# Substitutions in a minibinder against a Calx-beta domain-containing protein

The target is a bacterial Calx-beta domain-containing protein.

Target sequence: MYRKYALITGFSVGLGLGGSAVADEVADQVAAIPGAVEDVSIGGSWQEGDTTGAYRVVVTRTGNERVTARLFIQWIAYGSDGSASVRDSIEITELGDLGVDIVNLSTESDDDGLSVFVDTASDTEGAGATFELHVFSPSDYMFGPASN

Starting binder sequence: SEEEVEEAIRGVRFLLKLFLRRIEGLSEEQIEAYKSHLKRMAGGDEELARALDELVERVRRDLSARDRELAEFMAKFSERRRRR

Predicted structure:
């Protein structure tokens, strides 16, 4: 199973004159992404009143002797000026507490929420489990074993 | 906490809709997990908890009732949560 990627097309901003270079803010921001961040994808869209946005799904992988993954769900809000900001960011701590790697995930969303289905692996056992995650708000979600 | 009530309404709609769409493929353990979470989102309202139990049993016996049961439950849930 291959990971689902969101292609992030950066846009360059900045014109430089004289003795100081105008930094490409977007390129600098991309270069500053921590190396532990392995996957960033868009899992769907949301709307609250006049505000629209996207669900951003972020996976980190860390570890020396044992690689483990952590999963984050973010609400990206779009401003009327075309700006994007992280309105909310939560970690799915139940998954991080398992101490496993993520080998695949997929998303579904509708007007009311986001579902994420996660395939995991454990270095110590070799076989992983599948989990389902249903996200309703930054303060409420349901996480548990997936049914086959 | 008007925002919290509206979040609960949206969350219950999402989870219940998903639950009912998948109900044929869920184990009894999963069915109980979905019901348990929905009851927590209902804030301890015993009437809503009972209504949910009855709704699930009606839908398990007649899948054609899913859309009606979802709409009726959401109307009851919204009314009771906004009054509290």
């Amino acid at each position: 199973m291959y990971r689902k990627y969101a292609l992030i097309t950066g846009f360059s901003v900045g014109l430089g004159l004289g003795g100081s270079a105008v930094a490409d803010e977007v390129a600098d921001q991309v270069a500053a992404i921590p190396g532990a961040v392995e996957d960033v994808s868009i899992g769907g869209s949301w709307q609250e009143g006049d505000t629209t946005g996207a669900y951003r799904v972020v996976v980190t992988r860390t570890g020396n002797e044992r690689v483990t993954a952590r999963l984050f769900i973010q609400w990206i809000a779009y401003g009327s000026d075309g700006s994007a900001s992280v309105r909310d960011s939560i970690e799915i701590t139940e998954l991080g507490d398992l101490g496993v790697d993520i080998v695949n995930l997929s998303t579904e969303s509708d007007d009311d929420g986001l579902s994420v289905f996660v395939d995991t692996a454990s270095d110590t056992e070799g076989a992983g489990a599948t989990f389902e995650l249903h996200v309703f708000s930054p303060s409420d979600y349901m996480f548990g074993p997936a049914s086959n | 906490s008007e925002e919290e009530v509206e979040e609960a309404i949206r969350g219950v709609r999402f989870l219940l809709k998903l639950f009912l769409r998948r109900i044929e493929g869920l184990s009894e353990e999963q069915i109980e997990a979905y019901k348990s979470h929905l009851k927590r989102m209902a804030g301890g309202d015993e009437e809503l908890a009972r209504a949910l139990d009855e709704l699930v049993e009606r839908v398990r016996r007649d899948l054609s009732a899913r859309d009606r049961e979802l709409a009726e439950f959401m109307a009851k849930f919204s009314e009771r949560r906004r009054r509290r």

All structures and outcomes here are computed predictions, and the real molecules may behave differently.

## 1. R10W

Arg10, on the binder's first helix, only grazes target Glu48 and Asp112, so what does R10W do? Predicted binding is greatly reduced, and the starting design remains the parent, the design on which the next trial builds. The variant cannot be placed reliably on the target. Arginine may offer these acidic residues an attraction that needs little direct contact.

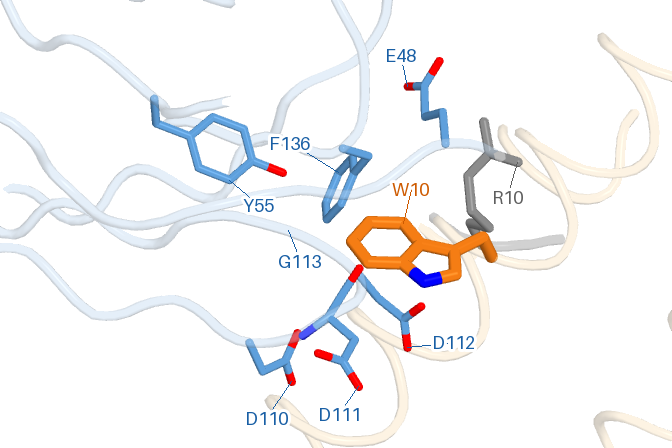
R10W overlaid on the parent's pose, with the old side chain gray, the new one orange and target residues, including Glu48, Asp112 and Phe136, blue. Only one of the repeated predictions is pictured each time, with dashes for its possible hydrogen bonds; the text follows the consensus of the predictions, so the two can differ.

## 2. M41R

Binder Met41, on the second helix, rests against target Phe136; how does M41R fare? The calculation strongly disfavors it and yields no dependable complex. A charged tip probably serves this aromatic patch less well than methionine's nonpolar chain.

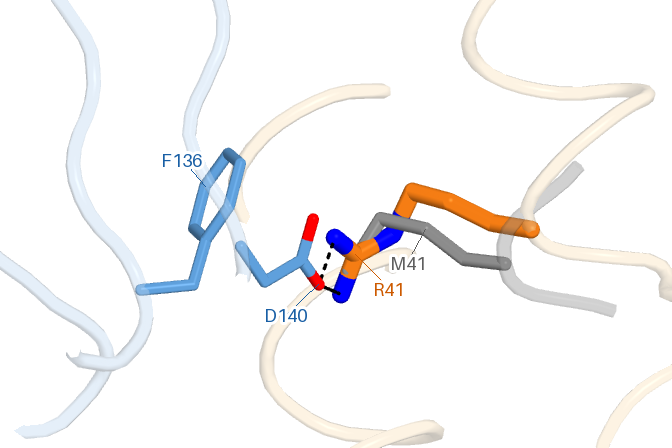
M41R with target Phe136 and Asp140.

## 3. R10N

What if R10N puts a small polar amide where binder Arg10 brushes target Glu48 and Asp112? The result is a poorer predicted binder, with an uncertain position on the target. Both asparagine and tryptophan remove the positive charge, which suggests that it matters here.

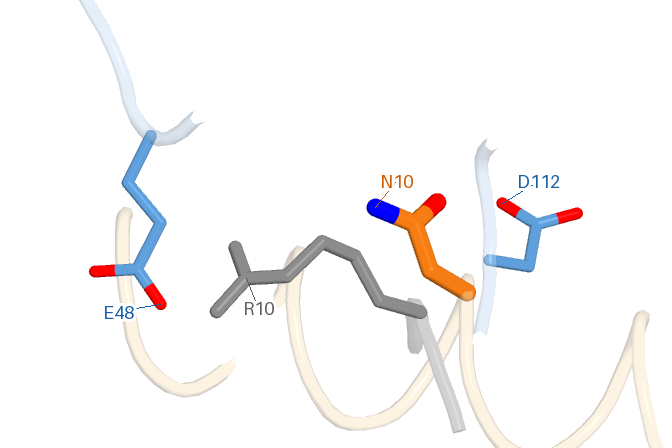
R10N with target Glu48 and Asp112.

## 4. E7H+F14R

On the binder's first helix, Glu7 touches target Ser137, while Phe14 lies across target Asp110, Asp112, Gly113, Leu114 and Phe136. What follows from E7H+F14R? A large predicted loss follows, with no trustworthy arrangement of the two chains. Losing the ring's broad contact is a plausible cause, but the two substitutions cannot be separated.

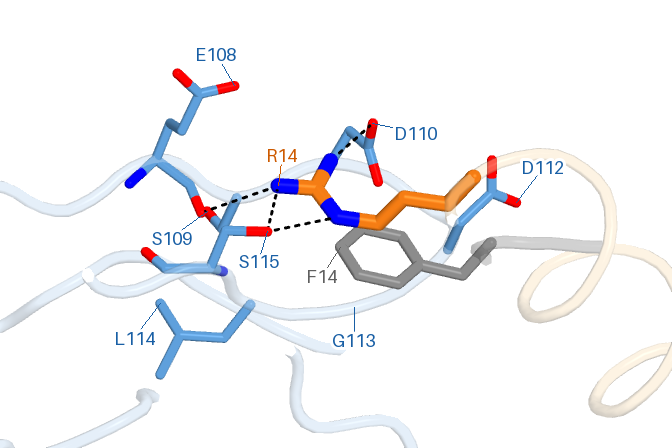
F14R with target residues including Asp110, Asp112 and Leu114.

## 5. L18E

Binder Leu18, further along the first helix, leans on target His134; how is L18E received? Predicted binding is sharply reduced, and the new contacts cannot be read with confidence. A carboxylate is costly to bury and may also be repelled by this acidic face of the target.

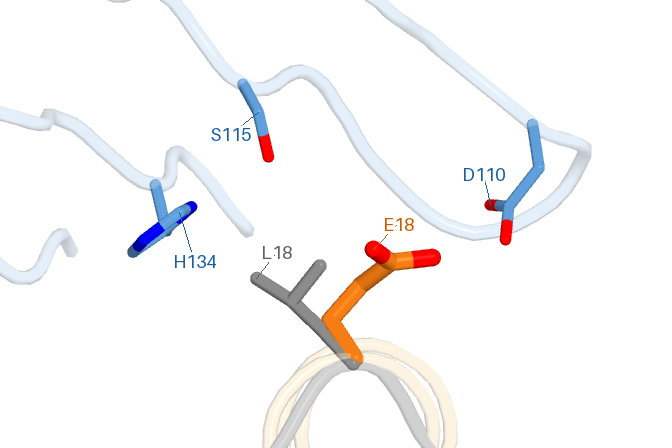
L18E overlaid on the parent's pose, with target Asp110, Ser115 and His134.

## 6. L15Y

From the first helix, binder Leu15 meets His134, Phe136 and Met142 on the target's strands. What does L15Y make of this site? It gives a much poorer predicted binder with no settled placement. A rigid, flat ring may fit badly where branched leucine sits among three side chains.

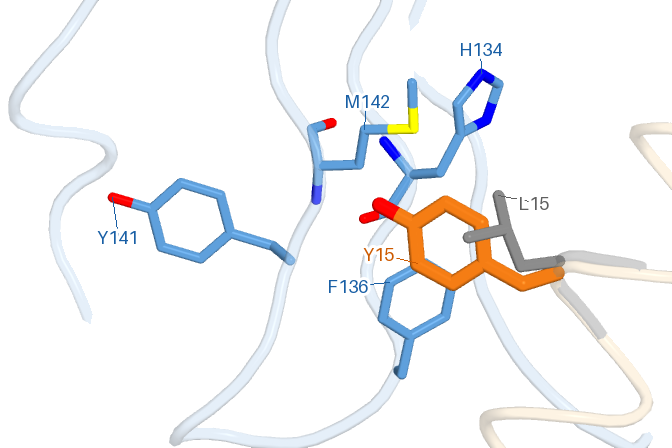
L15Y overlaid on the parent's pose, with target His134, Phe136, Tyr141 and Met142.

## 7. F14L

Binder Phe14 covers the target's turn around Asp112 and reaches its Phe136; what happens with F14L? It is heavily disfavored by the calculation, which finds no convincing bound structure. Since leucine is also hydrophobic, the ring's size and flatness seem to matter.

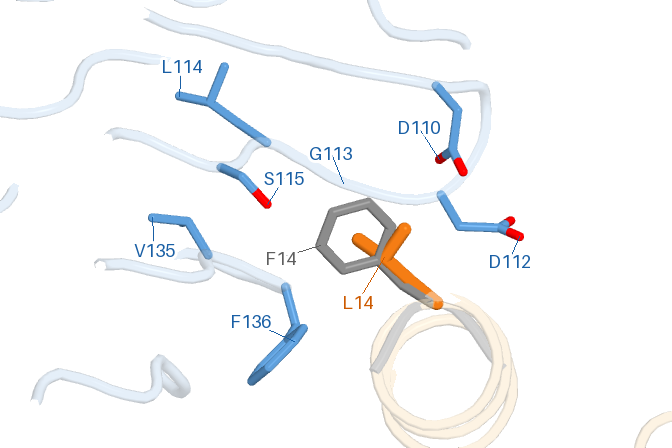
F14L overlaid on the parent's pose, with target residues including Asp112, Leu114 and Phe136.

## 8. L15F+H37M

Binder Leu15 sits among target His134, Phe136 and Met142, and binder His37, on the second helix, touches that methionine and hydrogen-bonds to target Asp140. Where does L15F+H37M lead? It leads to a large predicted loss and an unresolved interface. A misfitting ring, the missing hydrogen bond or both could be responsible.

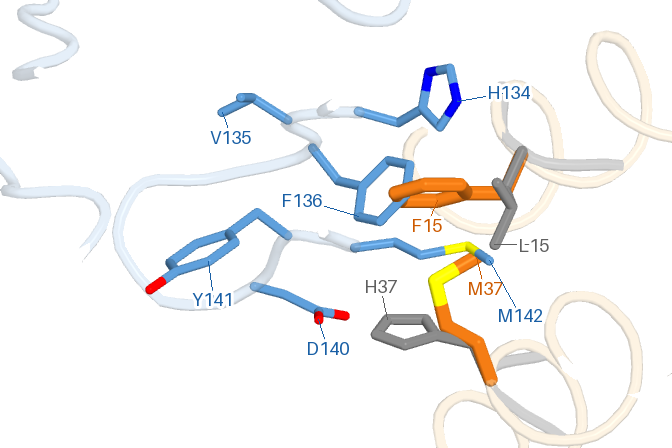
L15F+H37M overlaid on the parent's pose, with target residues including His134, Phe136, Asp140 and Met142.

## 9. K17L+A33Y

Lys17 on the binder's first helix forms salt bridges with target Asp110 and Asp112, while Ala33 on its second just reaches target Met142. What is the effect of K17L+A33Y? Predicted binding is greatly reduced, and the binder's placement becomes doubtful. Leucine cannot keep the salt bridges, a likely cost, though the tyrosine may contribute too.

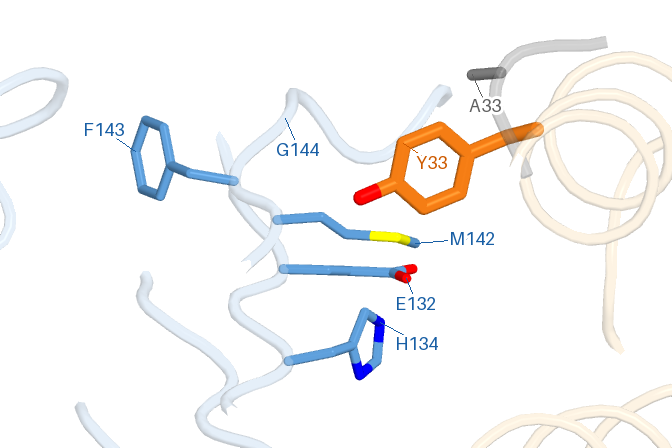
A33Y with target residues including Glu132, Met142 and Gly144.

## 10. G11L

Binder Gly11, in the first helix, makes only faint contact with target Phe136; what comes of adding a side chain with G11L? The variant is a far poorer predicted binder, without a reliable docked structure. Glycine may be what lets the helix lie close to the target.

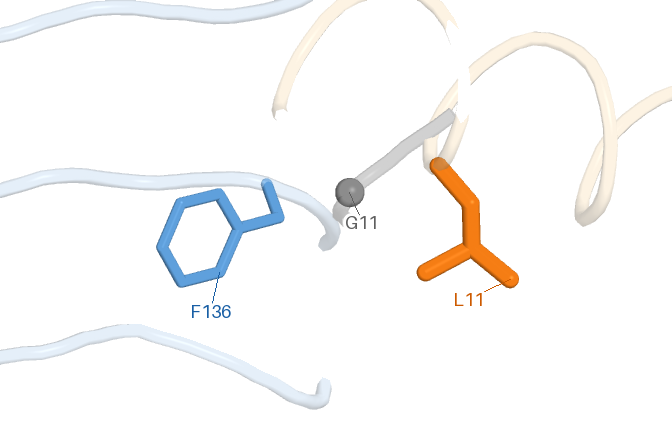
G11L overlaid on the parent's pose, with target Phe136.

## 11. L18V

What happens when L18V shortens binder Leu18, which lies against target His134? Predicted binding is greatly improved, and this variant becomes the parent. Val18 keeps the contact with His134, and binder His37 now also meets target Phe136. A compact nonpolar side chain may allow both helices to settle more snugly.

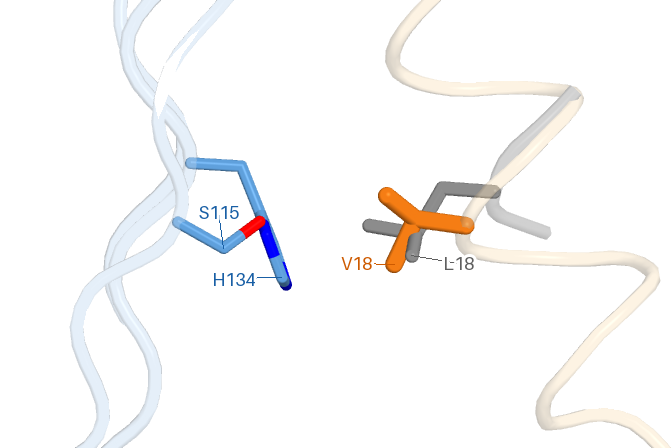
L18V with target Ser115 and His134.

## 12. L15R

How does L15R fare, replacing the binder leucine that touches target His134, Phe136 and Met142? The calculation strongly disfavors it and leaves the binding geometry uncertain. A long, charged side chain is probably ill suited to this mostly nonpolar site.

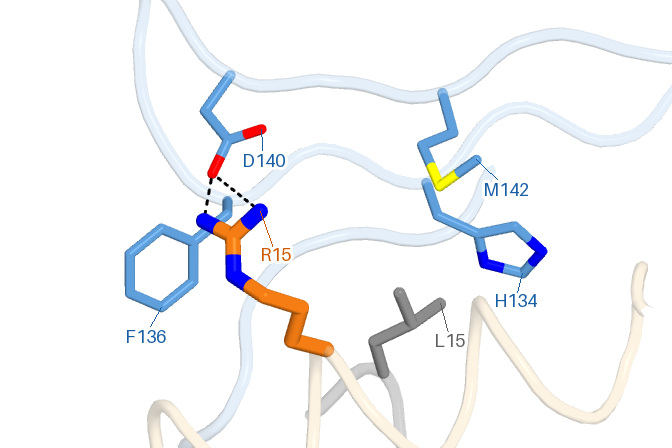
L15R with target His134, Phe136, Asp140 and Met142.

## 13. F14L

In this parent, binder Phe14 contacts target Asp110, Asp112, Gly113, Leu114, Ser115 and Phe136. What does F14L do here? It brings a large predicted loss. Leu14 still reaches Asp112, Gly113 and Phe136 but gives up Asp110, Leu114 and Ser115, supporting the idea that this surface needs a broad ring to cover it.

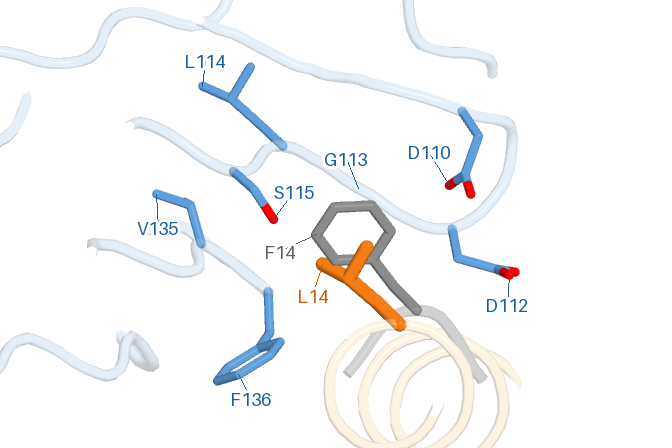
F14L with target residues including Asp110, Asp112, Leu114, Ser115 and Phe136.

## 14. A33M

Binder Ala33 hardly reaches target Met142, so what changes with A33M? The variant is a better predicted binder and becomes the parent, retaining Val18. Met33 now packs against Met142, and its flexible nonpolar chain probably fills space that alanine leaves open.

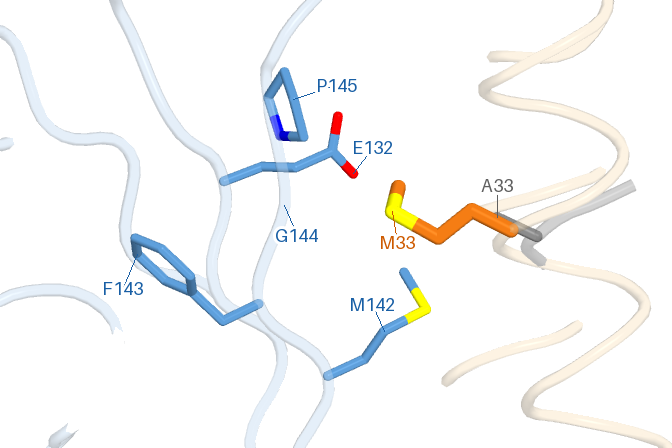
A33M with target residues including Met142, Gly144 and Pro145.

## 15. G11M

What does G11M do where binder Gly11 skims target Phe136? Predicted binding is sharply reduced. Met11 rests on Phe136 and binder Arg10 gains hydrogen bonds to the target backbone at Asp112 and Phe136, but the backbone of binder Gly25 loses its hydrogen bond to target Ser147. As with leucine, added bulk may shift the helix, so new local contacts need not mean a better overall fit.

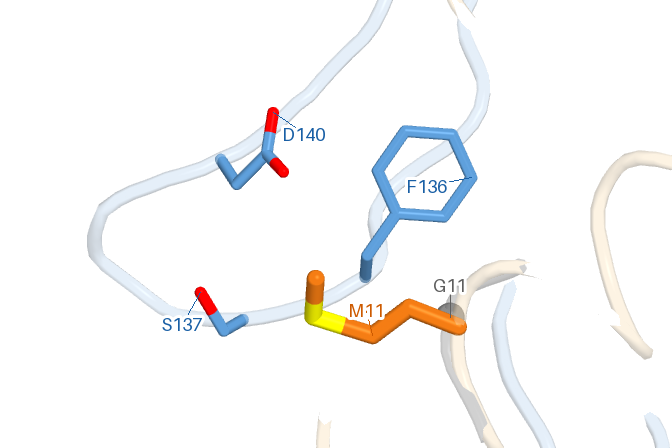
G11M with target Phe136, Ser137 and Asp140.

## 16. F14Y+L70F

Binder Phe14 lies over the target's turn around Asp112, whereas Leu70, on the binder's fourth helix, has no lasting target contact. How does F14Y+L70F turn out? The pair is favored by the calculation, and both substitutions join the parent. Tyr14 keeps the ring's contacts and adds hydrogen bonds to the side chain and backbone of target Ser115, while Phe70 makes no consistent contact. The new hydroxyl is a plausible explanation, although neither substitution is tested alone.

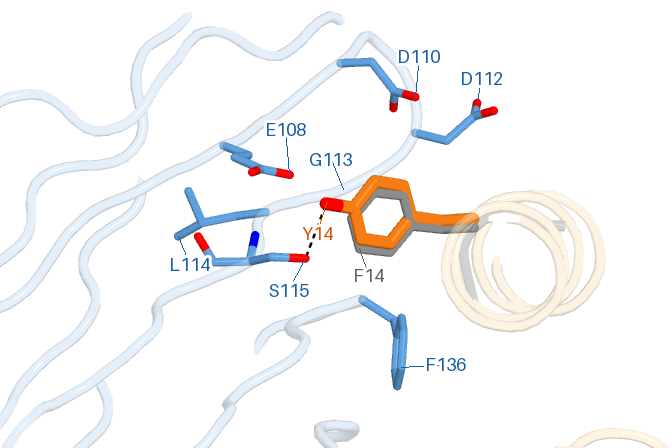
F14Y with target residues including Asp110, Asp112, Ser115 and Phe136.

## 17. L15W+E29Q

Binder Leu15 touches target His134, Phe136 and Met142, while Glu29, on the binder's second helix, has no regular target partner. What results from L15W+E29Q? The result is a predicted loss. Trp15 extends to target Asp140 and Tyr141, hydrogen-bonding to the former. However, binder Glu7 and Arg10 leave target Ser137 and Asp112 for Phe136, and binder Tyr14 gains a hydrogen bond to the backbone of target Leu114. The ring may displace the first helix, though a role for Gln29 cannot be excluded.

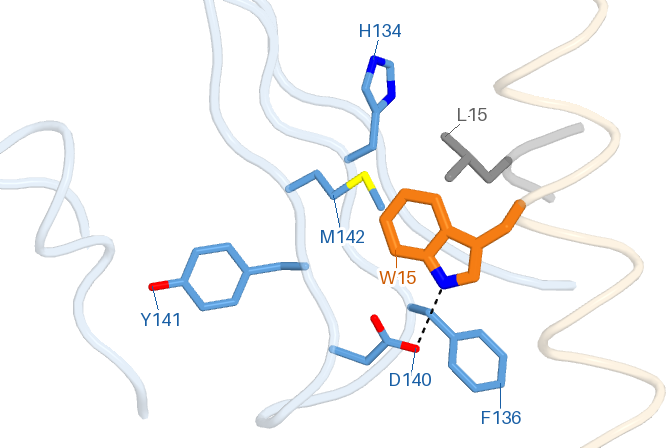
L15W with target His134, Phe136, Asp140, Tyr141 and Met142.

## 18. L15F

What about L15F alone, where binder Leu15 meets target His134, Phe136 and Met142? It makes a much poorer predicted binder. Phe15 adds contacts with target Asp140 and Tyr141, and binder Glu7, Arg10 and Tyr14 rearrange as they do with tryptophan. Rings here seem to disturb the seating of the helix, a cost that tryptophan's hydrogen bond may partly offset.

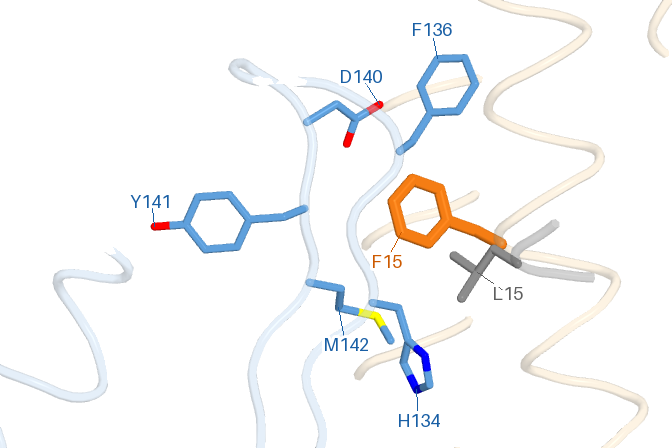
L15F with target His134, Phe136, Asp140, Tyr141 and Met142.

## 19. V18F

Binder Val18 now only brushes target Ser115 and His134; what does V18F bring? Predicted binding is reduced, so the parent stands. Phe18 presses on target Phe117 and His134, but binder Lys17 loses its salt bridge to target Asp112. Target Glu132 also loses its hydrogen bond from binder Gln30 and its packing with binder Tyr34. The ring probably makes room for itself at its neighbors' expense.

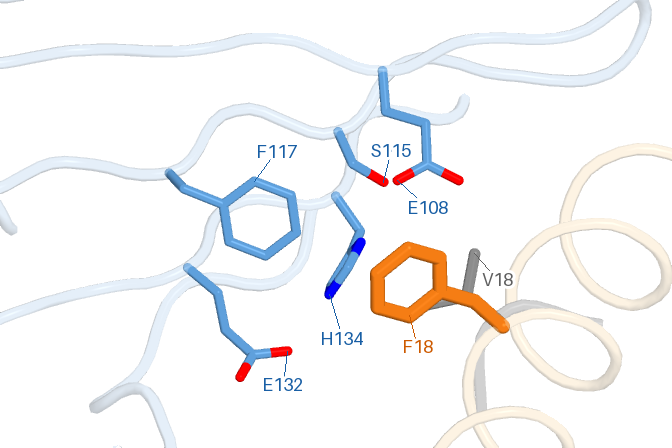
V18F with target residues including Ser115, Phe117, Glu132 and His134.

## What this target wants from a binder

The best predicted binder of the series carries F14Y+L18V+A33M+L70F and is strongly favored over the start.

Its sequence is: SEEEVEEAIRGVRYLLKVFLRRIEGLSEEQIEMYKSHLKRMAGGDEELARALDELVERVRRDLSARDREFAEFMAKFSERRRRR

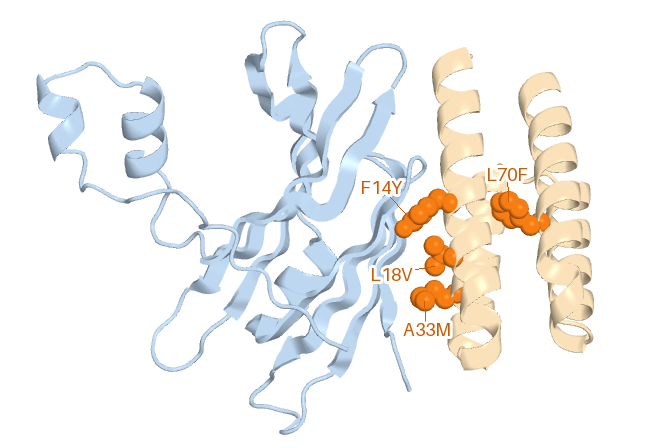
The whole final complex, with the target pale blue, the binder pale orange and the side chains that differ from the start as orange spheres.

The predictions favor two helices fitted closely over target His134, Phe136 and Met142. On the binder's first helix, they prefer an aromatic ring at position 14, where tyrosine can hydrogen-bond to target Ser115, along with leucine at 15, compact valine at 18 and glycine at 11. On the second, they favor flexible, nonpolar methionines at 33 and 41, against target Met142 and Phe136 respectively.

Around this core, the modelled binder answers the target's acidic residues with positive charge: binder Arg10 and Arg13 at target Asp112, Lys17 at Asp110 and Asp112, Arg21 at Glu108, and Arg22 at Glu132. Hydrogen bonds run from binder Glu7 to target Ser137, Gln30 to Glu132 and the Pro145 backbone, Tyr34 to Glu132 and His134, and His37 to Asp140. Of these surrounding binder positions, only 10 is varied alone.

The predictions argue against removing the charge at binder position 10 or the ring at 14, and against arginine at 15 or 41 and glutamate at 18. They also disfavor added bulk at 11, 15 and 18, even when the larger side chain touches more of the target.